Minibinder variants against the C2 domain of human AIDA

The target is the Aida-type C2 domain of human Axin interactor, dorsalization-associated protein. The binder is a helical miniprotein of 86 residues.

Target sequence: LPRLPSEPGMTLLTIRIEKIGLKDAGQCIDPYITVSVKDLNGIDLTPVQDTPVASRKEDTYVHFNVDIELQKHVEKLTKGAAIFFEFKHYKPKKRFTSTKCFAFMEMDEIKPGPIVIELYKKPTDFKRKKLQLLTKKPLYLHLHQTLH

Starting design: PPPLTPEEQEEADRLGDETGLAAIFDVIQHGFMAAHRQARNAARQQFGILSPEVERQFDVIAENFQRTLRAIDEELKRRLLAAARQ

Co-folded model of the target and the binder:
């Protein structure tokens, strides 16, 4: 979605989704990421956004290199809000598209520059109560934040 | 009908591959899901936050399509297997 108009004293966030590290990244078919902004109760604060299907993948990385414009000024996010990233792909044997894992970024992690975020096992827990790491390996979601 | 044995399922899958049936269904699946994603994104771009009911309807449409396509694919593979064993 397009960037919101600037407002004095308010901050806009652009998140570049660079790549995601997965043991079986090269086997993922039609991979894409659903980005949402949820309050503490799991209610959407902004429109949900899906990335295009990624075209470049390696054995352990899917490369997106897409920009996501946060559809609310950072200062207007409610306390305890988080930005969620759900990695989805097609399972050809089952003919079914499903979430493979998810990550999230809480409001205190909003700062300019690169960040890596832990990946968690499905199903997505928007309330962040039953989190289980996907892997012990150093495989993460790689983001780059720009504040405007 | 009773489920196929693992050996029967492997032969049915191979027949689906040899006849091009599996490739046809892969094209249908990919095309539908690409169009569905595009329509869903367009709705979000035009209307902003969609209600949970509308988001659920997009999910239901995709799930129903995928379930139906799988059922047809498996039924046609069963028929190919039966024809091959006559």
């Amino acid at each position: 979605l397009p960037r919101l108009p600037s407002e004095p004293g308010m901050t806009l966030l652009t998140i570049r989704i660079e790549k995601i590290g997965l043991k079986d990244a090269g086997q993922c078919i039609d991979p894409y990421i659903t980005v949402s902004v949820k309050d503490l109760n799991g209610i959407d604060l902004t429109p949900v956004q899906d990335t295009p299907v990624a075209s470049r993948k390696e054995d352990t990385y899917v490369h997106f290199n897409v920009d996501i414009e946060l559809q609310k000024h950072v200062e207007k996010l409610t306390k305890g809000a988080a930005i969620f990233f759900e990695f989805k792909h097609y399972k050809p044997k089952k003919r079914f598209t499903s979430t493979k894992c998810f990550a999230f970024m809480e409001m205190d992690e909003i700062k300019p520059g690169p960040i890596v975020i832990e990946l968690y096992k499905k199903p997505t827990d928007f309330k962040r109560k039953k989190l289980q790491l996907l892997t012990k390996k150093p495989l993460y979601l790689h983001l780059h934040q720009t504040l405007h | 009908p009773p489920p196929l044995t693992p050996e029967e399922q492997e032969e049915a899958d191979r027949l689906g591959d040899e006849t091009g049936l599996a490739a046809i269904f892969d094209v249908i699946q990919h095309g539908f899901m690409a169009a569905h994603r595009q329509a869903r994104n367009a709705a979000r771009q035009q209307f902003g936050i969609l209600s949970p009911e509308v988001e659920r309807q997009f999910d239901v449409i995709a799930e129903n399509f995928q379930r139906t396509l799988r059922a047809i694919d498996e039924e046609l593979k069963r028929r190919l297997l039966a024809a091959a064993r006559q």

The site on the target includes a loop running from D44 to V53, the aromatic strand residues Y32, Y90 and F96, and the basic stretch K93, K94 and R95. All structures and binding outcomes here are computed predictions, not measurements.

Candidate 1 is I49Q. I49, in a binder loop, rests against target D44, L45, T46 and P47. The variant is predicted to lose much of the starting affinity. No reliable pose emerges, but a polar amide probably replaces the hydrophobic contact poorly.

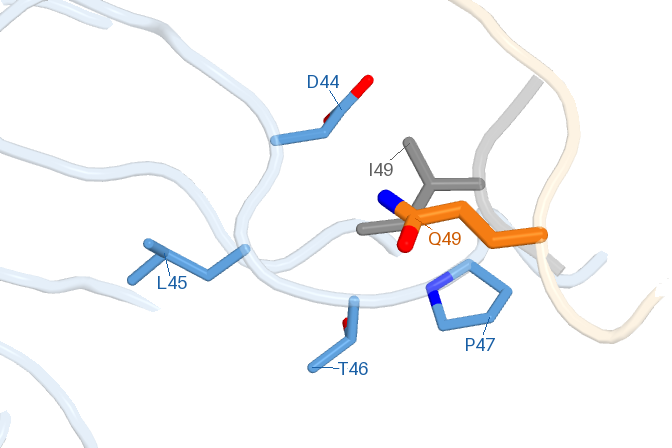
I49Q beside target D44, L45, T46 and P47, with the old side chain gray, the new one orange and target residues blue. Each close-up shows one of several predicted models, with close polar atoms joined by dashes; the text goes by what most predictions agree on, which may be fewer bonds.

Candidate 2 is G48V, at a loop glycine that grazes target P47. With valine, the modelled complex seems far more loosely bound. Its arrangement is uncertain; the loop may need glycine's small size or backbone freedom.

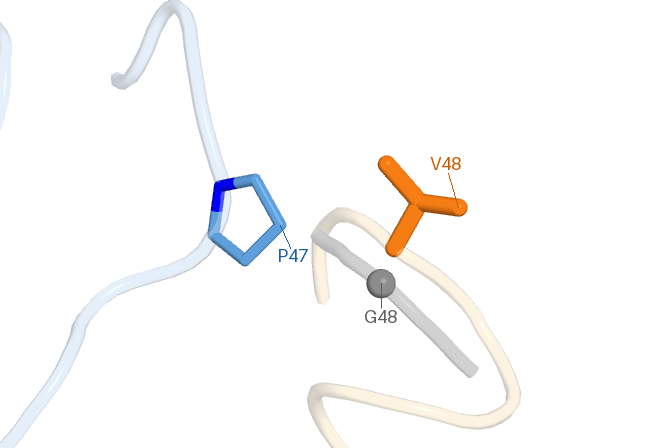
G48V beside target P47.

Candidate 3 is N41R, in helix 2, where asparagine lightly contacts target D50. Checked in silico, it looks like a wash, so N41 stays. Despite the opposite charge nearby, arginine finds no lasting partner.

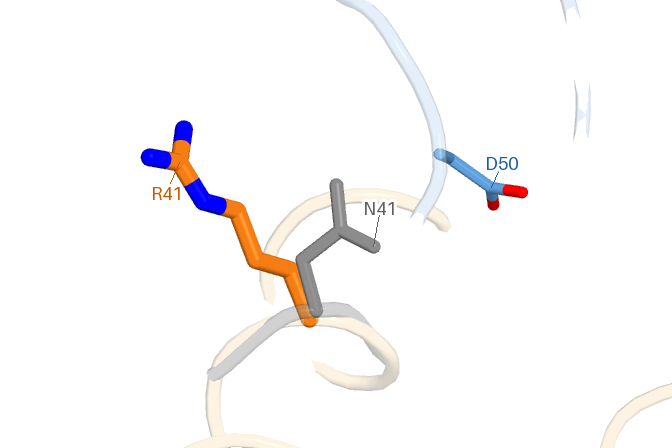
N41R with target D50.

Candidate 4 is Q57L, at a helix 3 position with no stable target contact. Computed against the starting design, the outcome is negative for binding. The pose is unresolved, and the contacts offer no explanation.

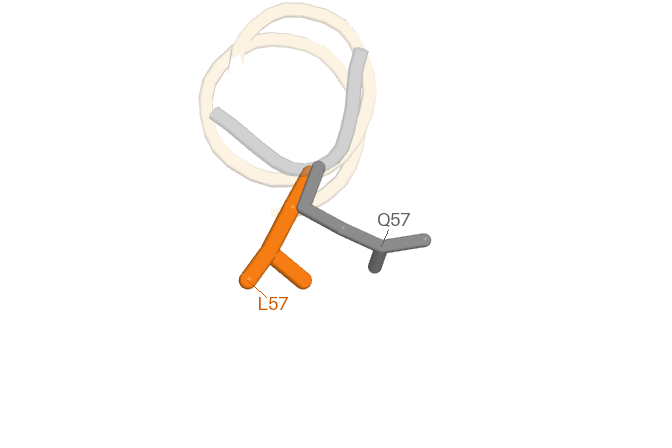
Q57L, with no target residue near enough to draw.

Candidate 5 is A22Y, in helix 2, where alanine just reaches target R95. In this model, the mutation appears to leave the binder better at binding, and it is carried forward. Tyrosine also only brushes R95, so the cause is unclear.

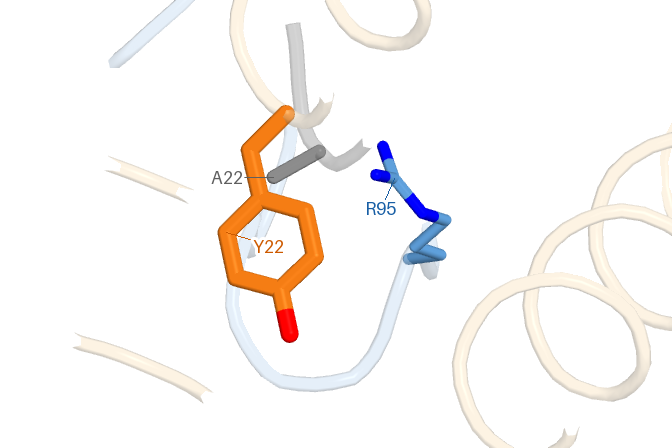
A22Y with target R95.

Candidate 6 is I49F, replacing the isoleucine that lies against target D44 through P47. The variant is expected to have far less affinity than the best design so far, and it has no dependable pose. Since glutamine also fares badly, shape probably matters along with hydrophobicity.

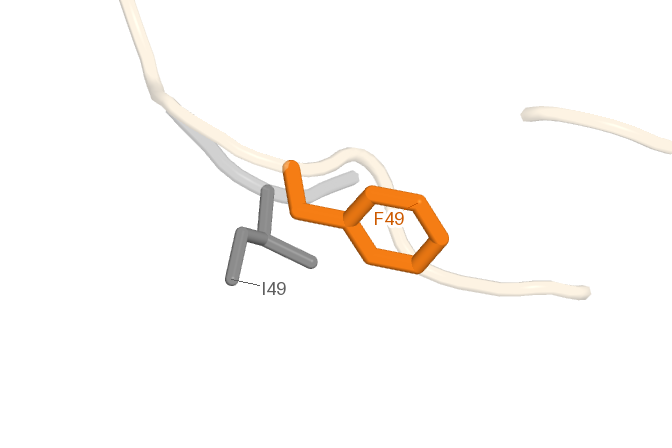
I49F, with the old binder laid onto the new pose and no target residue near enough to draw.

Candidate 7 is N41R again, now alongside binder Y22, with the asparagine still skimming target D50. The predicted complex seems much more loosely bound, and its pose is unreliable. The contacts do not say why, but a mutation that is neutral in one background need not be so in another.

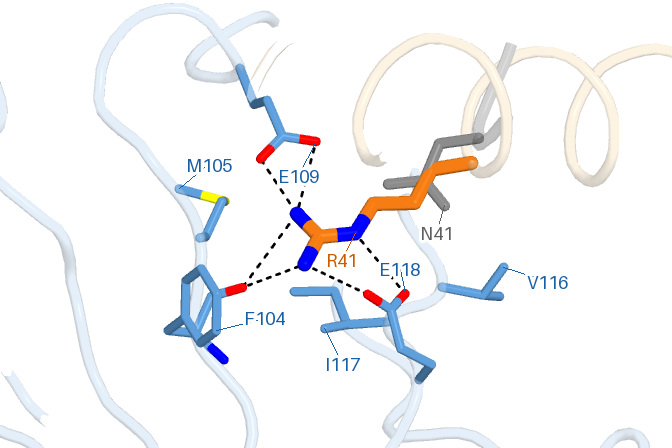
N41R, with the old binder laid onto the new pose, near target F104, M105, E109 and V116 through E118.

Candidate 8 is Q29L, in helix 2, where glutamine leans on target Y90. In silico, it looks like a large downgrade. No convincing pose is found; branched leucine may fit poorly beside the ring.

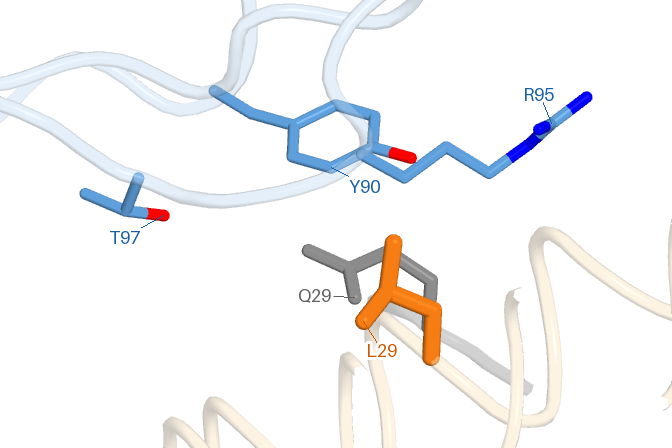
Q29L with target Y90, R95 and T97.

Candidate 9 is R70T. This helix 3 arginine lies along target K94 and R95 and hydrogen bonds to their backbone. The computed outcome is strongly negative for binding. The pose is uncertain, but threonine is probably too short to replace those contacts, and it is less suited to a helix.

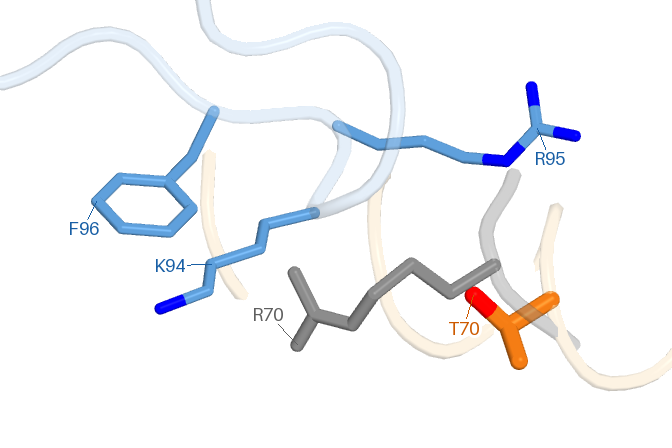
R70T with target K94, R95 and F96.

Candidate 10 combines Q29G and D73E. Q29 rests on target Y90, while D73, in helix 3, lies against target R95 and forms a salt bridge with it. In this model, the pair appears to leave the binder far better at binding, and both mutations are kept. E73 retains the salt bridge. G29 hardly reaches Y90, but binder D26 and the backbone of binder H30 now hydrogen bond to that tyrosine, and binder M33 settles against it. Binder Q45 loses target L1, and binder Q66 loses target R95 and the T97 backbone. Removing a side chain may let helix 2 close around Y90, though neither mutation is tested alone.

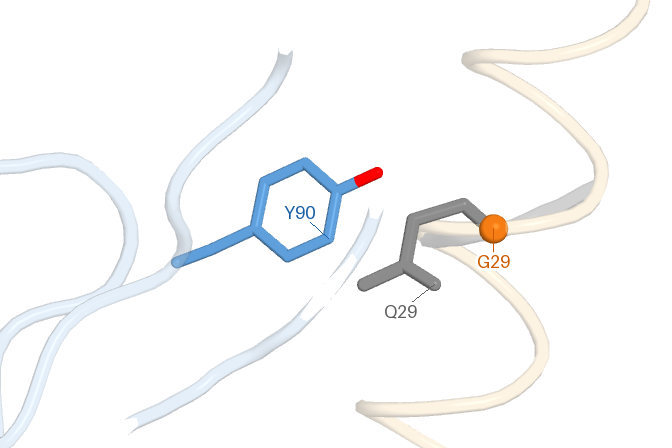
Q29G with target Y90, the old binder laid onto the new pose.

Candidate 11 is Y22S, replacing the tyrosine that brushes target R95. The variant is predicted to gain affinity and becomes the best design so far. S22 hydrogen bonds to R95 through both side chain and backbone, which likely explains the gain.

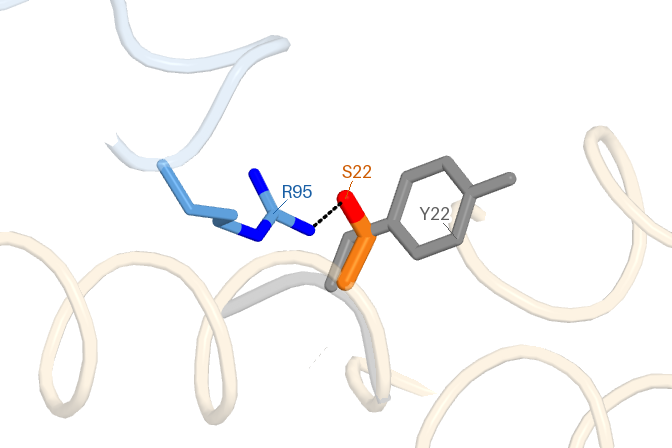
Y22S with target R95.

Candidate 12 combines L69T and R70W in helix 3. L69 presses on target R95, and R70 now sits near the like charge of target K94. The modelled complex seems just as tightly bound, and neither mutation is kept. T69 has no stable contact, W70 grazes target K93, and binder D26 loses its hydrogen bond to target Y90. Relief of repulsion may offset the lost contacts.

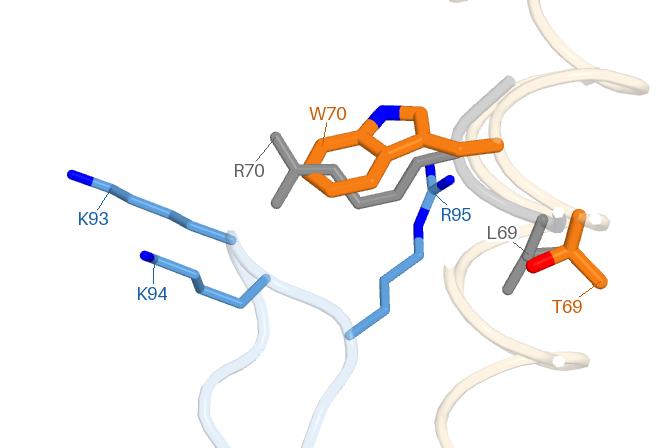
L69T and R70W with target K93, K94 and R95.

Candidate 13 is E55V, at a helix 3 glutamate close to the similarly charged target D44. Checked in silico, it looks like a major downgrade. V55 makes no lasting contact. Binder R40 gains bonds to target Y32 and D50 but approaches the positive target K88, while hydrogen bonds from binder S22 to target R95 and binder D26 to target Y90 disappear. The interface apparently shifts at a cost greater than any repulsion removed.

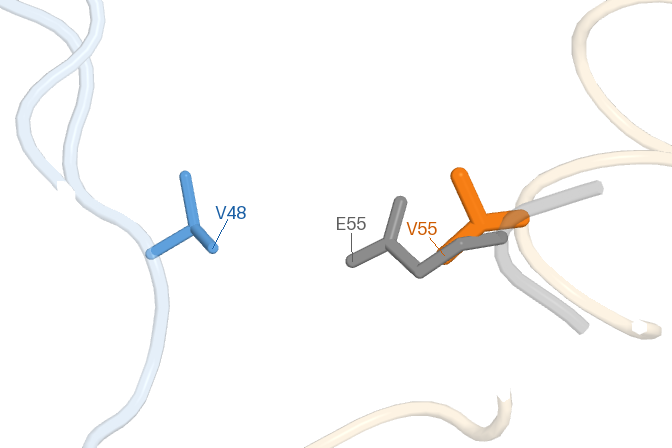
E55V with target V48.

Candidate 14 combines S22W and G48Y. S22 hydrogen bonds to target R95, and G48 skims target P47. Computed against the best design so far, the outcome is strongly negative for binding. Y48 lies against P47, but W22 scarcely meets R95, binder I49 leaves target L45, and binder D26 loses its bond to target Y90. Either mutation could be responsible.

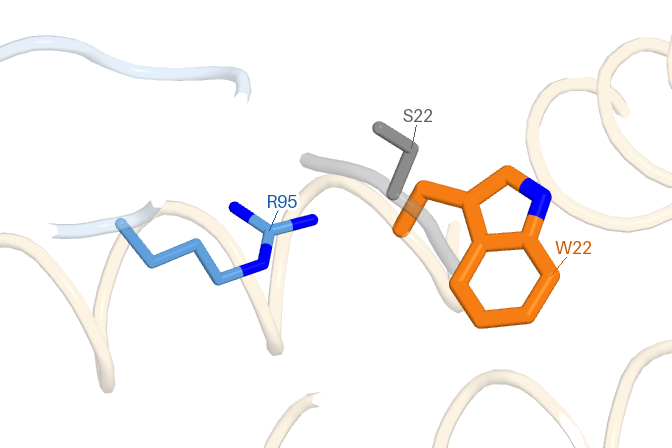
S22W with target R95.

Candidate 15 is E73Y, replacing the glutamate paired with target R95. In this model, the binder appears no better or worse, so E73 stays. Y73 and binder F25 now pack against R95, perhaps compensating for the salt bridge and for lost contacts from binder D26, H30 and I49 to target Y90, D30 and L45, respectively.

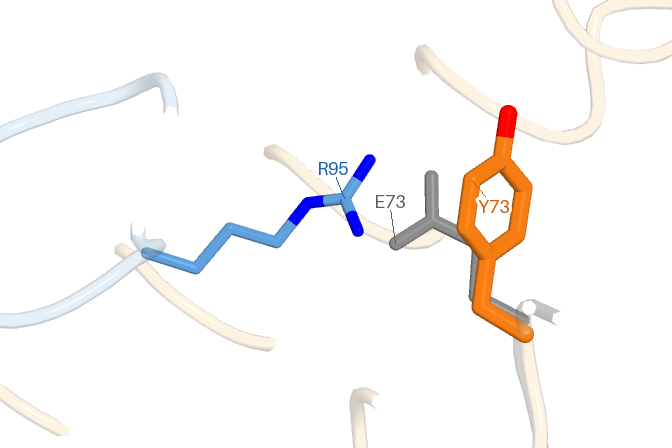
E73Y with target R95.

Candidate 16 is R70L, at the arginine near the positive target K94. The variant is predicted to gain affinity, and the mutation is kept. L70 nestles against target R95. Leucine plausibly removes repulsion while offering more nonpolar reach than threonine, although threonine was tried in an earlier background.

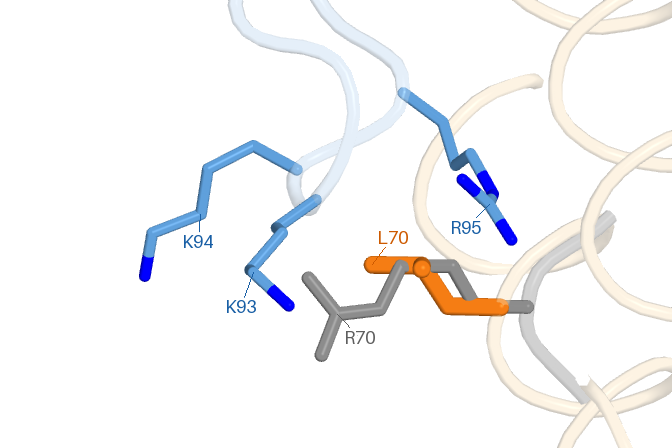
R70L with target K93, K94 and R95.

The best design overall is candidate 16, which carries A22S, Q29G, R70L and D73E. It is predicted to bind far better than the start, with a confidently modelled interface.

Final design: PPPLTPEEQEEADRLGDETGLSAIFDVIGHGFMAAHRQARNAARQQFGILSPEVERQFDVIAENFQRTLLAIEEELKRRLLAAARQ

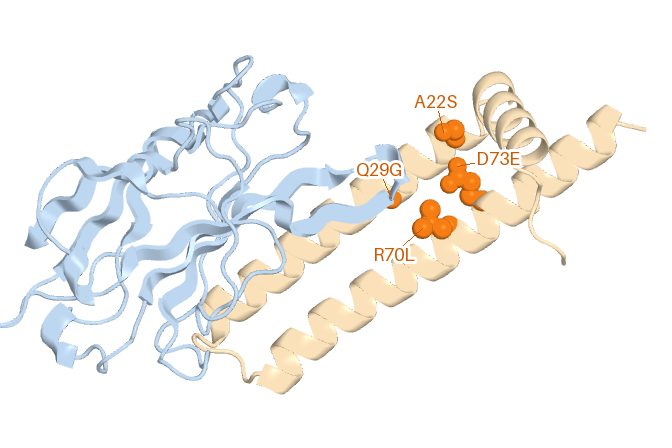
The final complex, with the target pale blue, the binder pale orange and side chains that differ from the start as orange spheres.

The predictions favor a binder that surrounds target R95, with a small hydrogen-bonding residue at 22, leucines at 69 and 70, and glutamate at 73, where tyrosine does about as well. This suits arginine's charged tip and nonpolar stem. Around target Y90, they favor glycine at 29, tested only together with D73E, with binder D26 and H30 supplying hydrogen bonds and M33 supplying packing. Binder M33, A62 and Q66 cover target F96.

Along the target loop, the favored design offers R37, N41 and R44 to target D50, and keeps glycine at 48 and isoleucine at 49. The predictions argue against enlarging 48, placing glutamine or phenylalanine at 49, leucine at 29, arginine at 41 or threonine at 70. They also favor retaining binder E55 and Q57, even though neither shows an attractive contact with the target.